# Side-chain requirements for a nanobody against the cnt-1 PH domain

A site that mixes exposed aromatic rings with basic side chains asks two different things of a binder: nonpolar surface to shield the rings from water, and polar partners for the charges nearby. The PH domain of Caenorhabditis elegans cnt-1, an Arf-GAP with ANK repeat and PH domain-containing protein, presents such a site to the 126-residue nanobody examined here. All structures and binding outcomes described below come from a model, and none has been measured.

Target sequence: DVMMEGYLYKRSSNAFKTWNRRWFQIKDKQLLYSHRSTDLEPATIMEENLRICLVRPAPSNIDRIGCFELVTPTRIHLLQADSESLCQDWMRALQRTIL

Starting nanobody sequence: QVQLVESGGGLVQAGGSLRLSCAASGRTSDIVAYGWFRQAQGKEREFVATITVMDGDLYYTNSVKGRFTISRDDATNTVYLQMNSLKPEDTAIYYCAAMEDNDSDDDDVQNLFTYWGQGTQVTVSS

Co-folded model of the target and the binder:
Amino acid sequence: DVMMEGYLYKRSSNAFKTWNRRWFQIKDKQLLYSHRSTDLEPATIMEENLRICLVRPAPSNIDRIGCFELVTPTRIHLLQADSESLCQDWMRALQRTIL
Amino acid sequence: QVQLVESGGGLVQAGGSLRLSCAASGRTSDIVAYGWFRQAQGKEREFVATITVMDGDLYYTNSVKGRFTISRDDATNTVYLQMNSLKPEDTAIYYCAAMEDNDSDDDDVQNLFTYWGQGTQVTVSS
Repeated sequence: DVMMEGYLYKRSSNAFKTWNRRWFQIKDKQLLYSHRSTDLEPATIMEENLRICLVRPAPSNIDRIGCFELVTPTRIHLLQADSESLCQDWMRALQRTIL
Repeated sequence: QVQLVESGGGLVQAGGSLRLSCAASGRTSDIVAYGWFRQAQGKEREFVATITVMDGDLYYTNSVKGRFTISRDDATNTVYLQMNSLKPEDTAIYYCAAMEDNDSDDDDVQNLFTYWGQGTQVTVSS
């Protein structure tokens, strides 16, 4: 059911571009998140269909380790894992889900 | 459950300087940004400045750029607004605000802020 899960930071879309920590899950070809792994409320759907997305490393002007982008039909999401190793794990899992 | 207390307001002559302080207390671990807003009599509250917690990024409304500086002391969890070259148009109640993390992209930036202080009056005389 759940292909991968863990905490990532996502950069907000608001004018101040804050980094917000969320519990993410890859499940049923979707990318979901919630505030905490223990939350009982329904997770938010970040992307309903990962198969039409592209995952790629963050641009070089992002001065943060462990960042990658998820490119969806509607926008580009900038995400950060706690380490470069975890970032590669997430990118690999997302790529496998896309294929 | 975040409390914000402003201080440092007062009366100052045009061209003068004033430094506002905002002490933040309570459950501040979920706060991602702090800001200053102001409301002149008869006008809507407007954005002045924001500092982000994680990266220390700074944002200013155009009318205060180069004159006002927002800063934050992490050790004391205090946010400051240094106001230089003050003008009568800067006269307003100044509010400290804190942004709890959220998913909003609201165009009205004050709606992004969860907690607000009581305000401190700044009056700039000619």

Residues are numbered sequentially along each chain, not by an antibody scheme. In the starting complex, the target's Phe16 projects from a loop into a pocket lined by the nanobody's Phe47, Thr50, Tyr59, Met99, Val109, Leu112 and Phe113. Acidic residues of CDR3 meet Lys10 and Arg22 on the target's strands. Each step mutates the best design so far, called the parent.

## The rim of the site: Thr18, Trp19 and Asn20 of the target

Step 1 combines M54I and D55A in CDR2, for a predicted gain. Met54 lies against the target's Tyr9, Trp19 and Arg64, while Asp55 forms a salt bridge with that arginine. Ile54 keeps the aromatic contacts, and Ala55 only grazes Trp19 and Arg64. A branched, less flexible side chain may suit the aromatic patch, and an exposed salt bridge may be worth little, but the two effects cannot be separated. The double mutant becomes the parent.

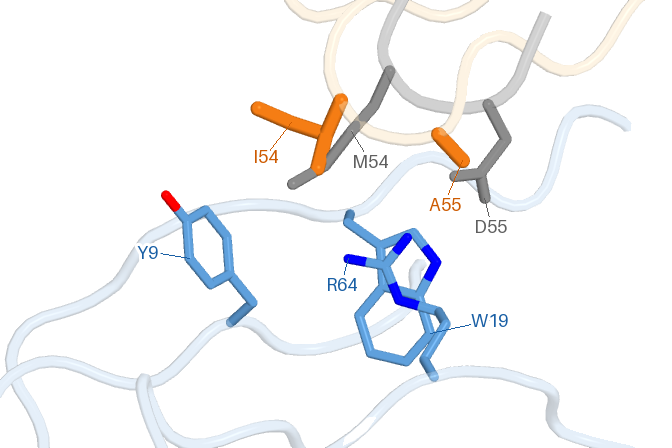
M54I and D55A beside the target's Tyr9, Trp19 and Arg64, with old side chains in gray, new ones in orange and target residues in blue. Throughout, dashed lines are the polar contacts of just the one model drawn; the discussion ignores those that don't recur across predictions.

Step 2, V32W in CDR1, is predicted to be severely damaging. Val32 rests on Thr18 in the target's loop, whereas the tryptophan variant cannot be placed reliably on the target. The indole is probably too large for a space that valine fills, and the parent stands.

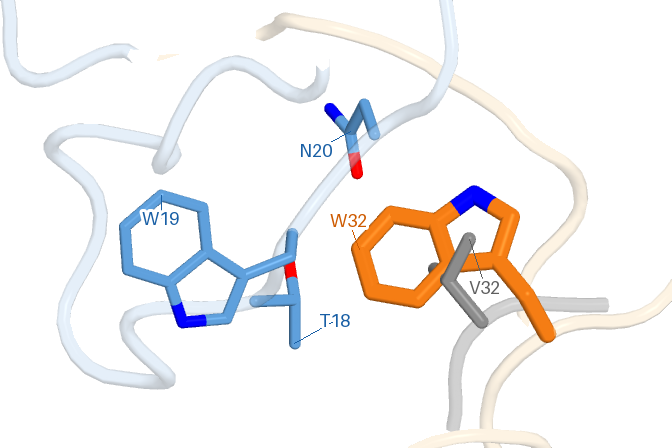
V32W with the target's Thr18, Trp19 and Asn20.

In step 3, N102H in CDR3 makes the nanobody more likely to bind, by the model. Both residues hydrogen-bond through the backbone to the target's Asn20, so the direct contact does not explain the gain. Nearby, the nanobody's Asp101 acquires a backbone hydrogen bond to the target's His35, and Asp105 shifts from the target's Ser13 to Asn14. Histidine may therefore act by adjusting how CDR3 lies. It is carried forward.

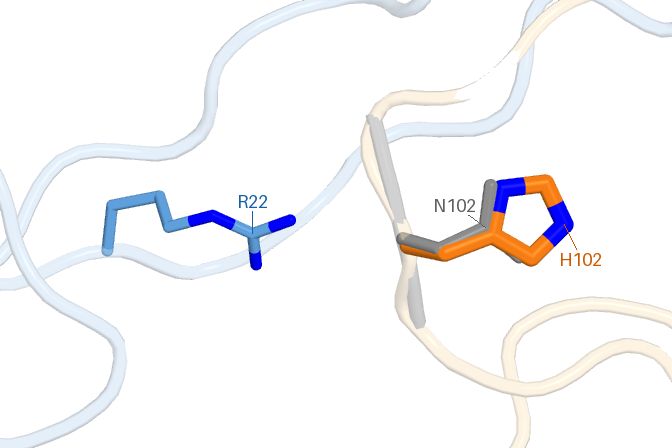
N102H near the target's Arg22.

## The Phe16 pocket and its surroundings

Step 4 pairs T52V in CDR2 with L112I in CDR3, and the result is a large predicted loss. In the parent, Thr52 brushes the target's Phe16 and Thr18, and Leu112 sits against its Asn14 and Phe16. The variant has no dependable binding geometry. Both mutations look conservative, yet one removes a hydroxyl and the other moves a branch point toward the backbone, and either could disturb a closely fitted pocket. Neither is kept.

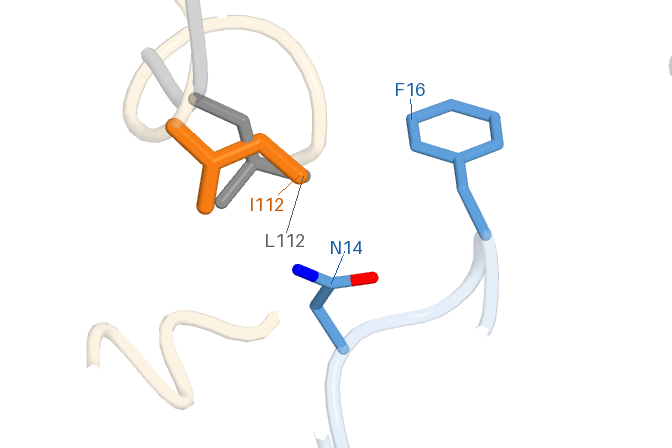
L112I beside the target's Asn14 and Phe16.

Y59M in CDR2 and D105Y in CDR3, made together in step 5, are predicted to be very harmful. Tyr59 both contacts the target's Phe16 and hydrogen-bonds to its backbone, while Asp105 touches the target's Asn14. Methionine cannot replace the tyrosine hydroxyl, and Tyr105 exchanges a small acid for a bulky ring. Either could be why the model no longer settles on a complex, and the pair is discarded.

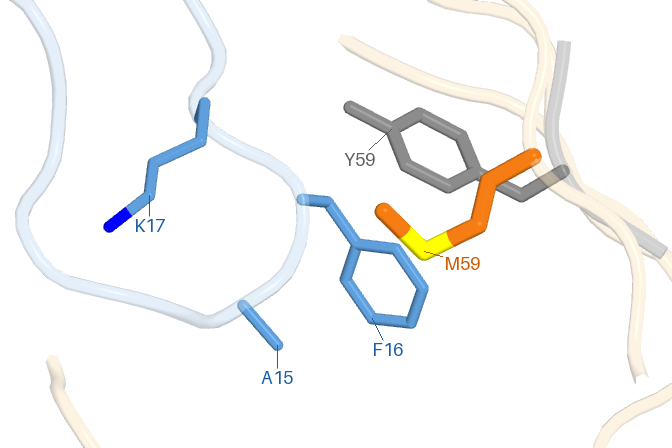
Y59M with the target's Ala15, Phe16 and Lys17.

Step 6 introduces D101S and F113L in CDR3, leaving the design far less likely to bind, by the model. Asp101 contacts the target's Asn20, pairs with its Arg22 and makes the backbone hydrogen bond to His35, while Phe113 helps enclose the target's Phe16. The variant docks differently, with neither new residue in steady contact. Because a charge and an aromatic ring disappear together, the loss cannot be assigned to one of them. The parent is retained.

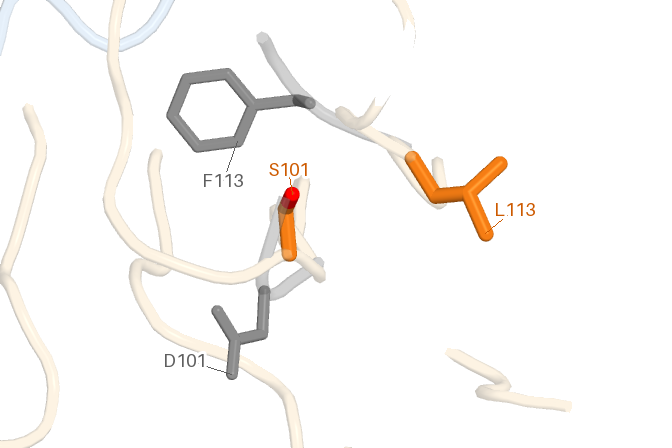
D101S and F113L, with the old binder laid onto the new pose and no target residue close enough to be drawn.

M99Q, the CDR3 mutation of step 7, brings a large predicted loss. The parent's Met99 lies against the target's Phe16 and Thr18, and with glutamine no trustworthy complex emerges. The side chains are similar in length, which suggests that the trouble is a polar amide in a place where it sheds water without finding hydrogen-bond partners. Methionine stays.

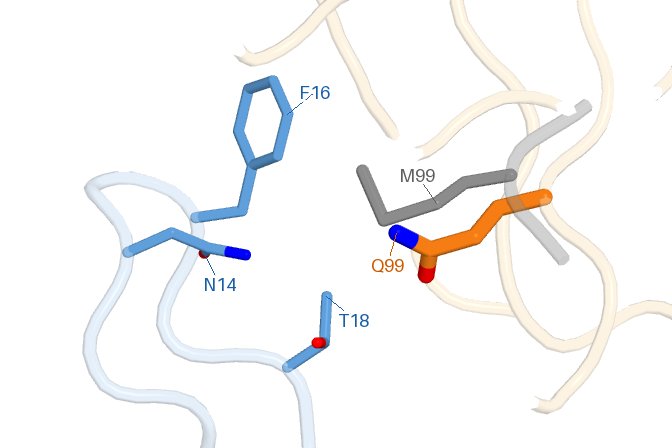
M99Q beside the target's Asn14, Phe16 and Thr18.

Step 8 returns to CDR1 with V32F, which is predicted to be strongly damaging and is not kept. Where valine fits against the target's Thr18, phenylalanine leaves the nanobody's placement uncertain. Together with the tryptophan result, this implies too little room for an aromatic ring.

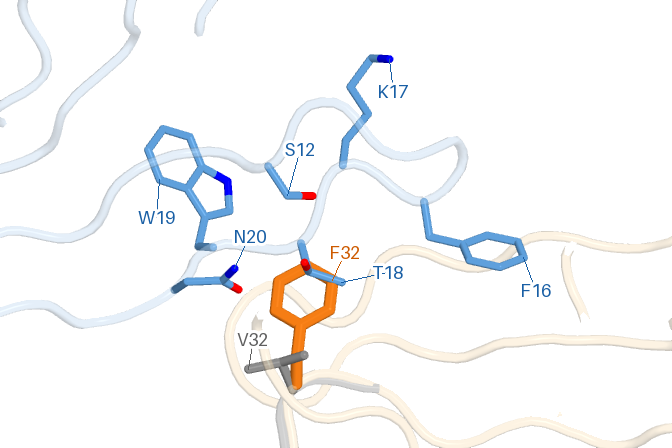
V32F, laid onto the earlier design's pose, with target residues including Phe16, Thr18, Trp19 and Asn20.

With M99Y in step 9, binding becomes much less likely, by the model. No well-defined complex replaces the one in which Met99 meets the target's Phe16 and Thr18. Tyrosine offers nonpolar surface, but it is broad, rigid and tipped with a hydroxyl. Both substitutions here are consistent with a need for a slim, flexible, nonpolar chain, and the parent is unchanged.

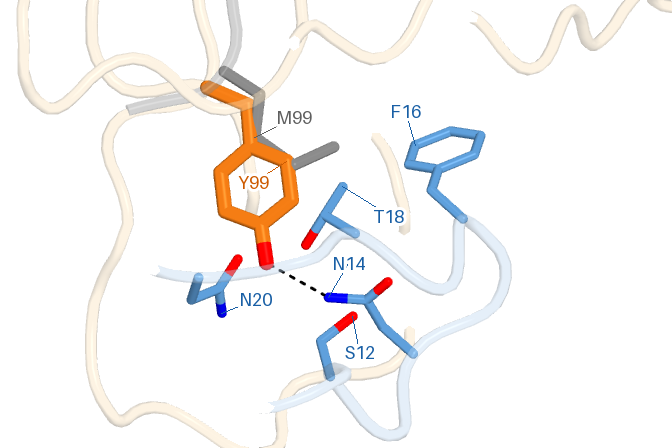
M99Y among target residues including Asn14, Phe16, Thr18 and Asn20.

Step 10 makes H102S and L112A in CDR3, a combination predicted to be highly harmful. The parent has the backbone hydrogen bond from His102 to the target's Asn20, and Leu112 covers the target's Asn14 and Phe16. The variant cannot be docked with any certainty and is dropped. Alanine plausibly leaves a gap in the pocket wall, although Leu112 is never mutated alone and serine may contribute.

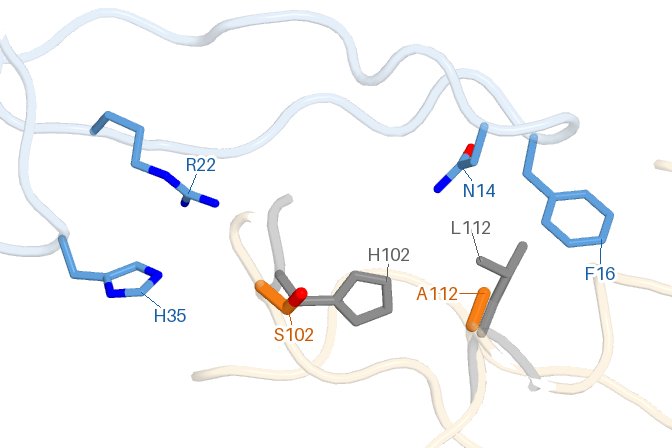
H102S and L112A with the target's Asn14, Phe16, Arg22 and His35.

## The aromatic and basic faces of the target's strands

In step 11, I54D in CDR2 and S104D in CDR3 give a predicted loss. Asp54 gains a salt bridge to the target's Arg64 but gives up isoleucine's contacts with Tyr9 and Trp19. Position 104 only skims the target's Asn14 before and after, and the nanobody's Met99 loses touch with the target's Thr18. Covering the rings seems more valuable than pairing with the arginine, as step 1 also suggests, though neither step isolates position 54. The parent remains.

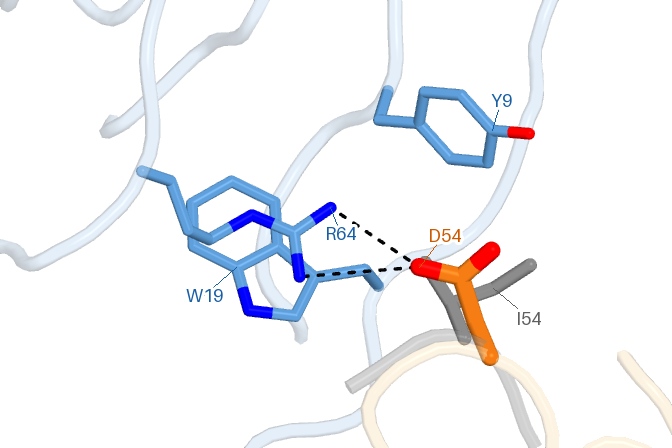
I54D beside the target's Tyr9, Trp19 and Arg64.

Step 12, D101W in CDR3, is predicted to be very damaging. Aspartate sits among the target's Asn20, Arg22 and His35, and the tryptophan variant finds no convincing position. The mutation removes the charge that complements Arg22 and adds considerable bulk, so either may be responsible. Asp101 is retained.

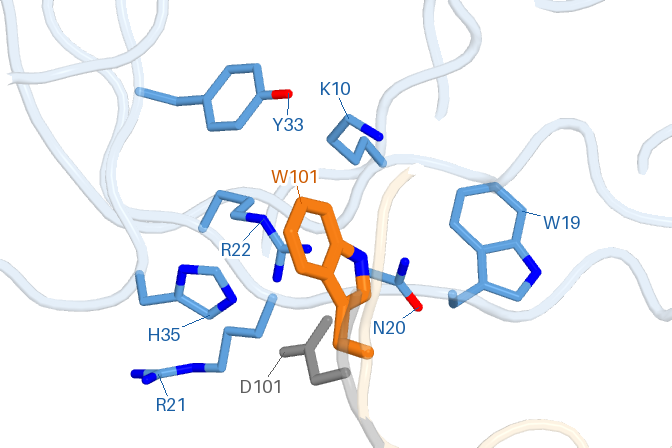
D101W, laid onto the earlier design's pose, with target residues including Asn20, Arg22, Tyr33 and His35.

D103E, in CDR3, makes the design of step 13 less likely to bind, by the model. Glutamate preserves aspartate's salt bridges to the target's Lys10 and Arg22, along with its hydrogen bond and close contact with Tyr33. Elsewhere, however, Met99 parts from the target's Thr18, and His102 loses its backbone hydrogen bond to the target's Asn20. The extra methylene apparently keeps its own partners by displacing neighbouring parts of CDR3. The shorter acid stays.

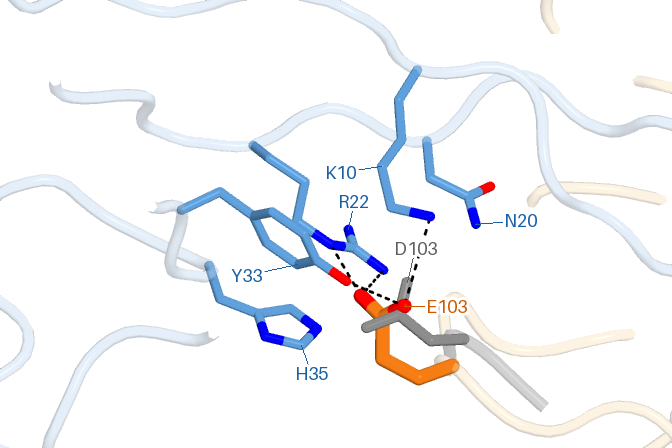
D103E with the target's Lys10, Asn20, Arg22, Tyr33 and His35.

## The target's Ser13 to Thr18 loop and adjoining strands

Step 14 combines V32P in CDR1 with the reversion H102N in CDR3 and is predicted to be advantageous. Pro32 keeps valine's contact with the target's Thr18. Asn102 lacks the backbone hydrogen bond that His102 makes and only brushes the target's Asn20 and Arg22. The nanobody's Asp105 gains a hydrogen bond to the target's Ser13, while Asp101 loses its contact with Asn20. Proline is compact and may stiffen CDR1. Since histidine is favored over asparagine in step 3, proline is a plausible source of the gain, but it is not tested alone. Both mutations enter the parent.

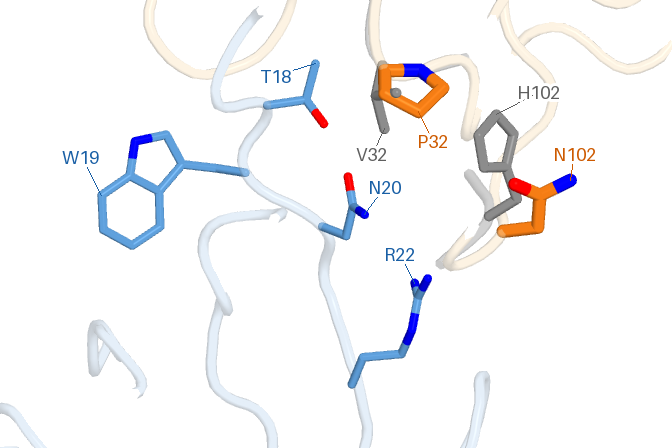
V32P and H102N with the target's Thr18, Trp19, Asn20 and Arg22.

Step 15 introduces T50I in CDR2 and D105R in CDR3, at a large predicted loss. Ile50 still meets the target's Phe16, but the framework residue Phe47 no longer does, perhaps through crowding. Arg105 lies against the target's Ser13 without aspartate's hydrogen bond, loses the Asn14 contact and brings a positive charge close to the target's Arg75. Repulsion and altered packing may both matter, and Asn102 regaining its backbone hydrogen bond to Asn20 does not compensate. The variant is set aside.

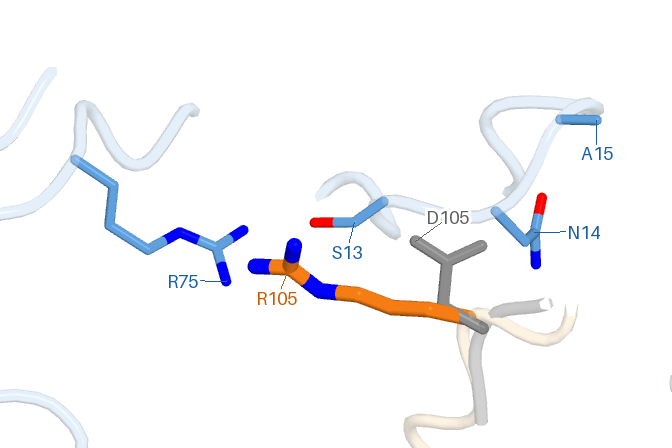
D105R beside the target's Ser13, Asn14, Ala15 and Arg75.

Y59D in CDR2 and D103F in CDR3, the mutations of step 16, are predicted to be severely harmful. The first replaces the ring and hydroxyl that engage the target's Phe16 with a short acid. The second removes the carboxylate that serves the target's Lys10, Arg22 and Tyr33. Each appears mismatched to its surroundings, and the model yields no reliable complex, so the parent stands.

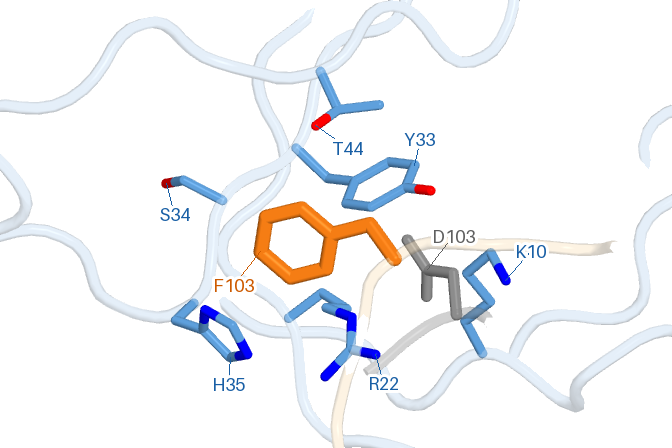
D103F among target residues including Lys10, Arg22, Tyr33 and His35.

## The interface as a whole

The best design is that of step 14, which differs from the start by V32P, M54I and D55A, position 102 having returned to asparagine. By the model, it is far more likely to bind than the starting nanobody, and its interface is predicted with confidence.

Final nanobody sequence: QVQLVESGGGLVQAGGSLRLSCAASGRTSDIPAYGWFRQAQGKEREFVATITVIAGDLYYTNSVKGRFTISRDDATNTVYLQMNSLKPEDTAIYYCAAMEDNDSDDDDVQNLFTYWGQGTQVTVSS

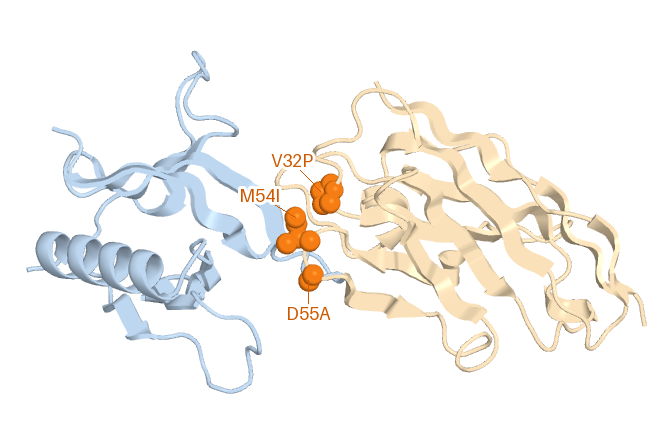
The final complex, with the target in pale blue, the nanobody in pale orange and side chains that differ from the start as orange spheres.

The predictions favor a closely fitted, largely nonpolar pocket around the target's Phe16, built from the nanobody's Phe47, Thr50, Tyr59, Met99, Val109, Leu112 and Phe113, with Tyr59 also hydrogen-bonding to the target backbone. The evidence is clearest for the flexible Met99, since the other pocket residues are mutated only in pairs or not at all. Alongside the pocket, the model favors short acids: Asp101 for the target's Arg22, Asp103 for its Lys10, Arg22 and Tyr33, and, less certainly, Asp105 for its Ser13 and Asn14.

At the rim, the preferred designs carry a compact residue such as proline at position 32, against the target's Thr18, and a nonpolar one at position 54, over its Tyr9 and Trp19. A salt bridge to the target's Arg64 appears dispensable. The predictions argue against aromatic bulk at positions 32, 99 and 101, a polar amide at 99, a longer acid at 103 and, more tentatively, positive charge at 105 or any reshaping of the pocket wall.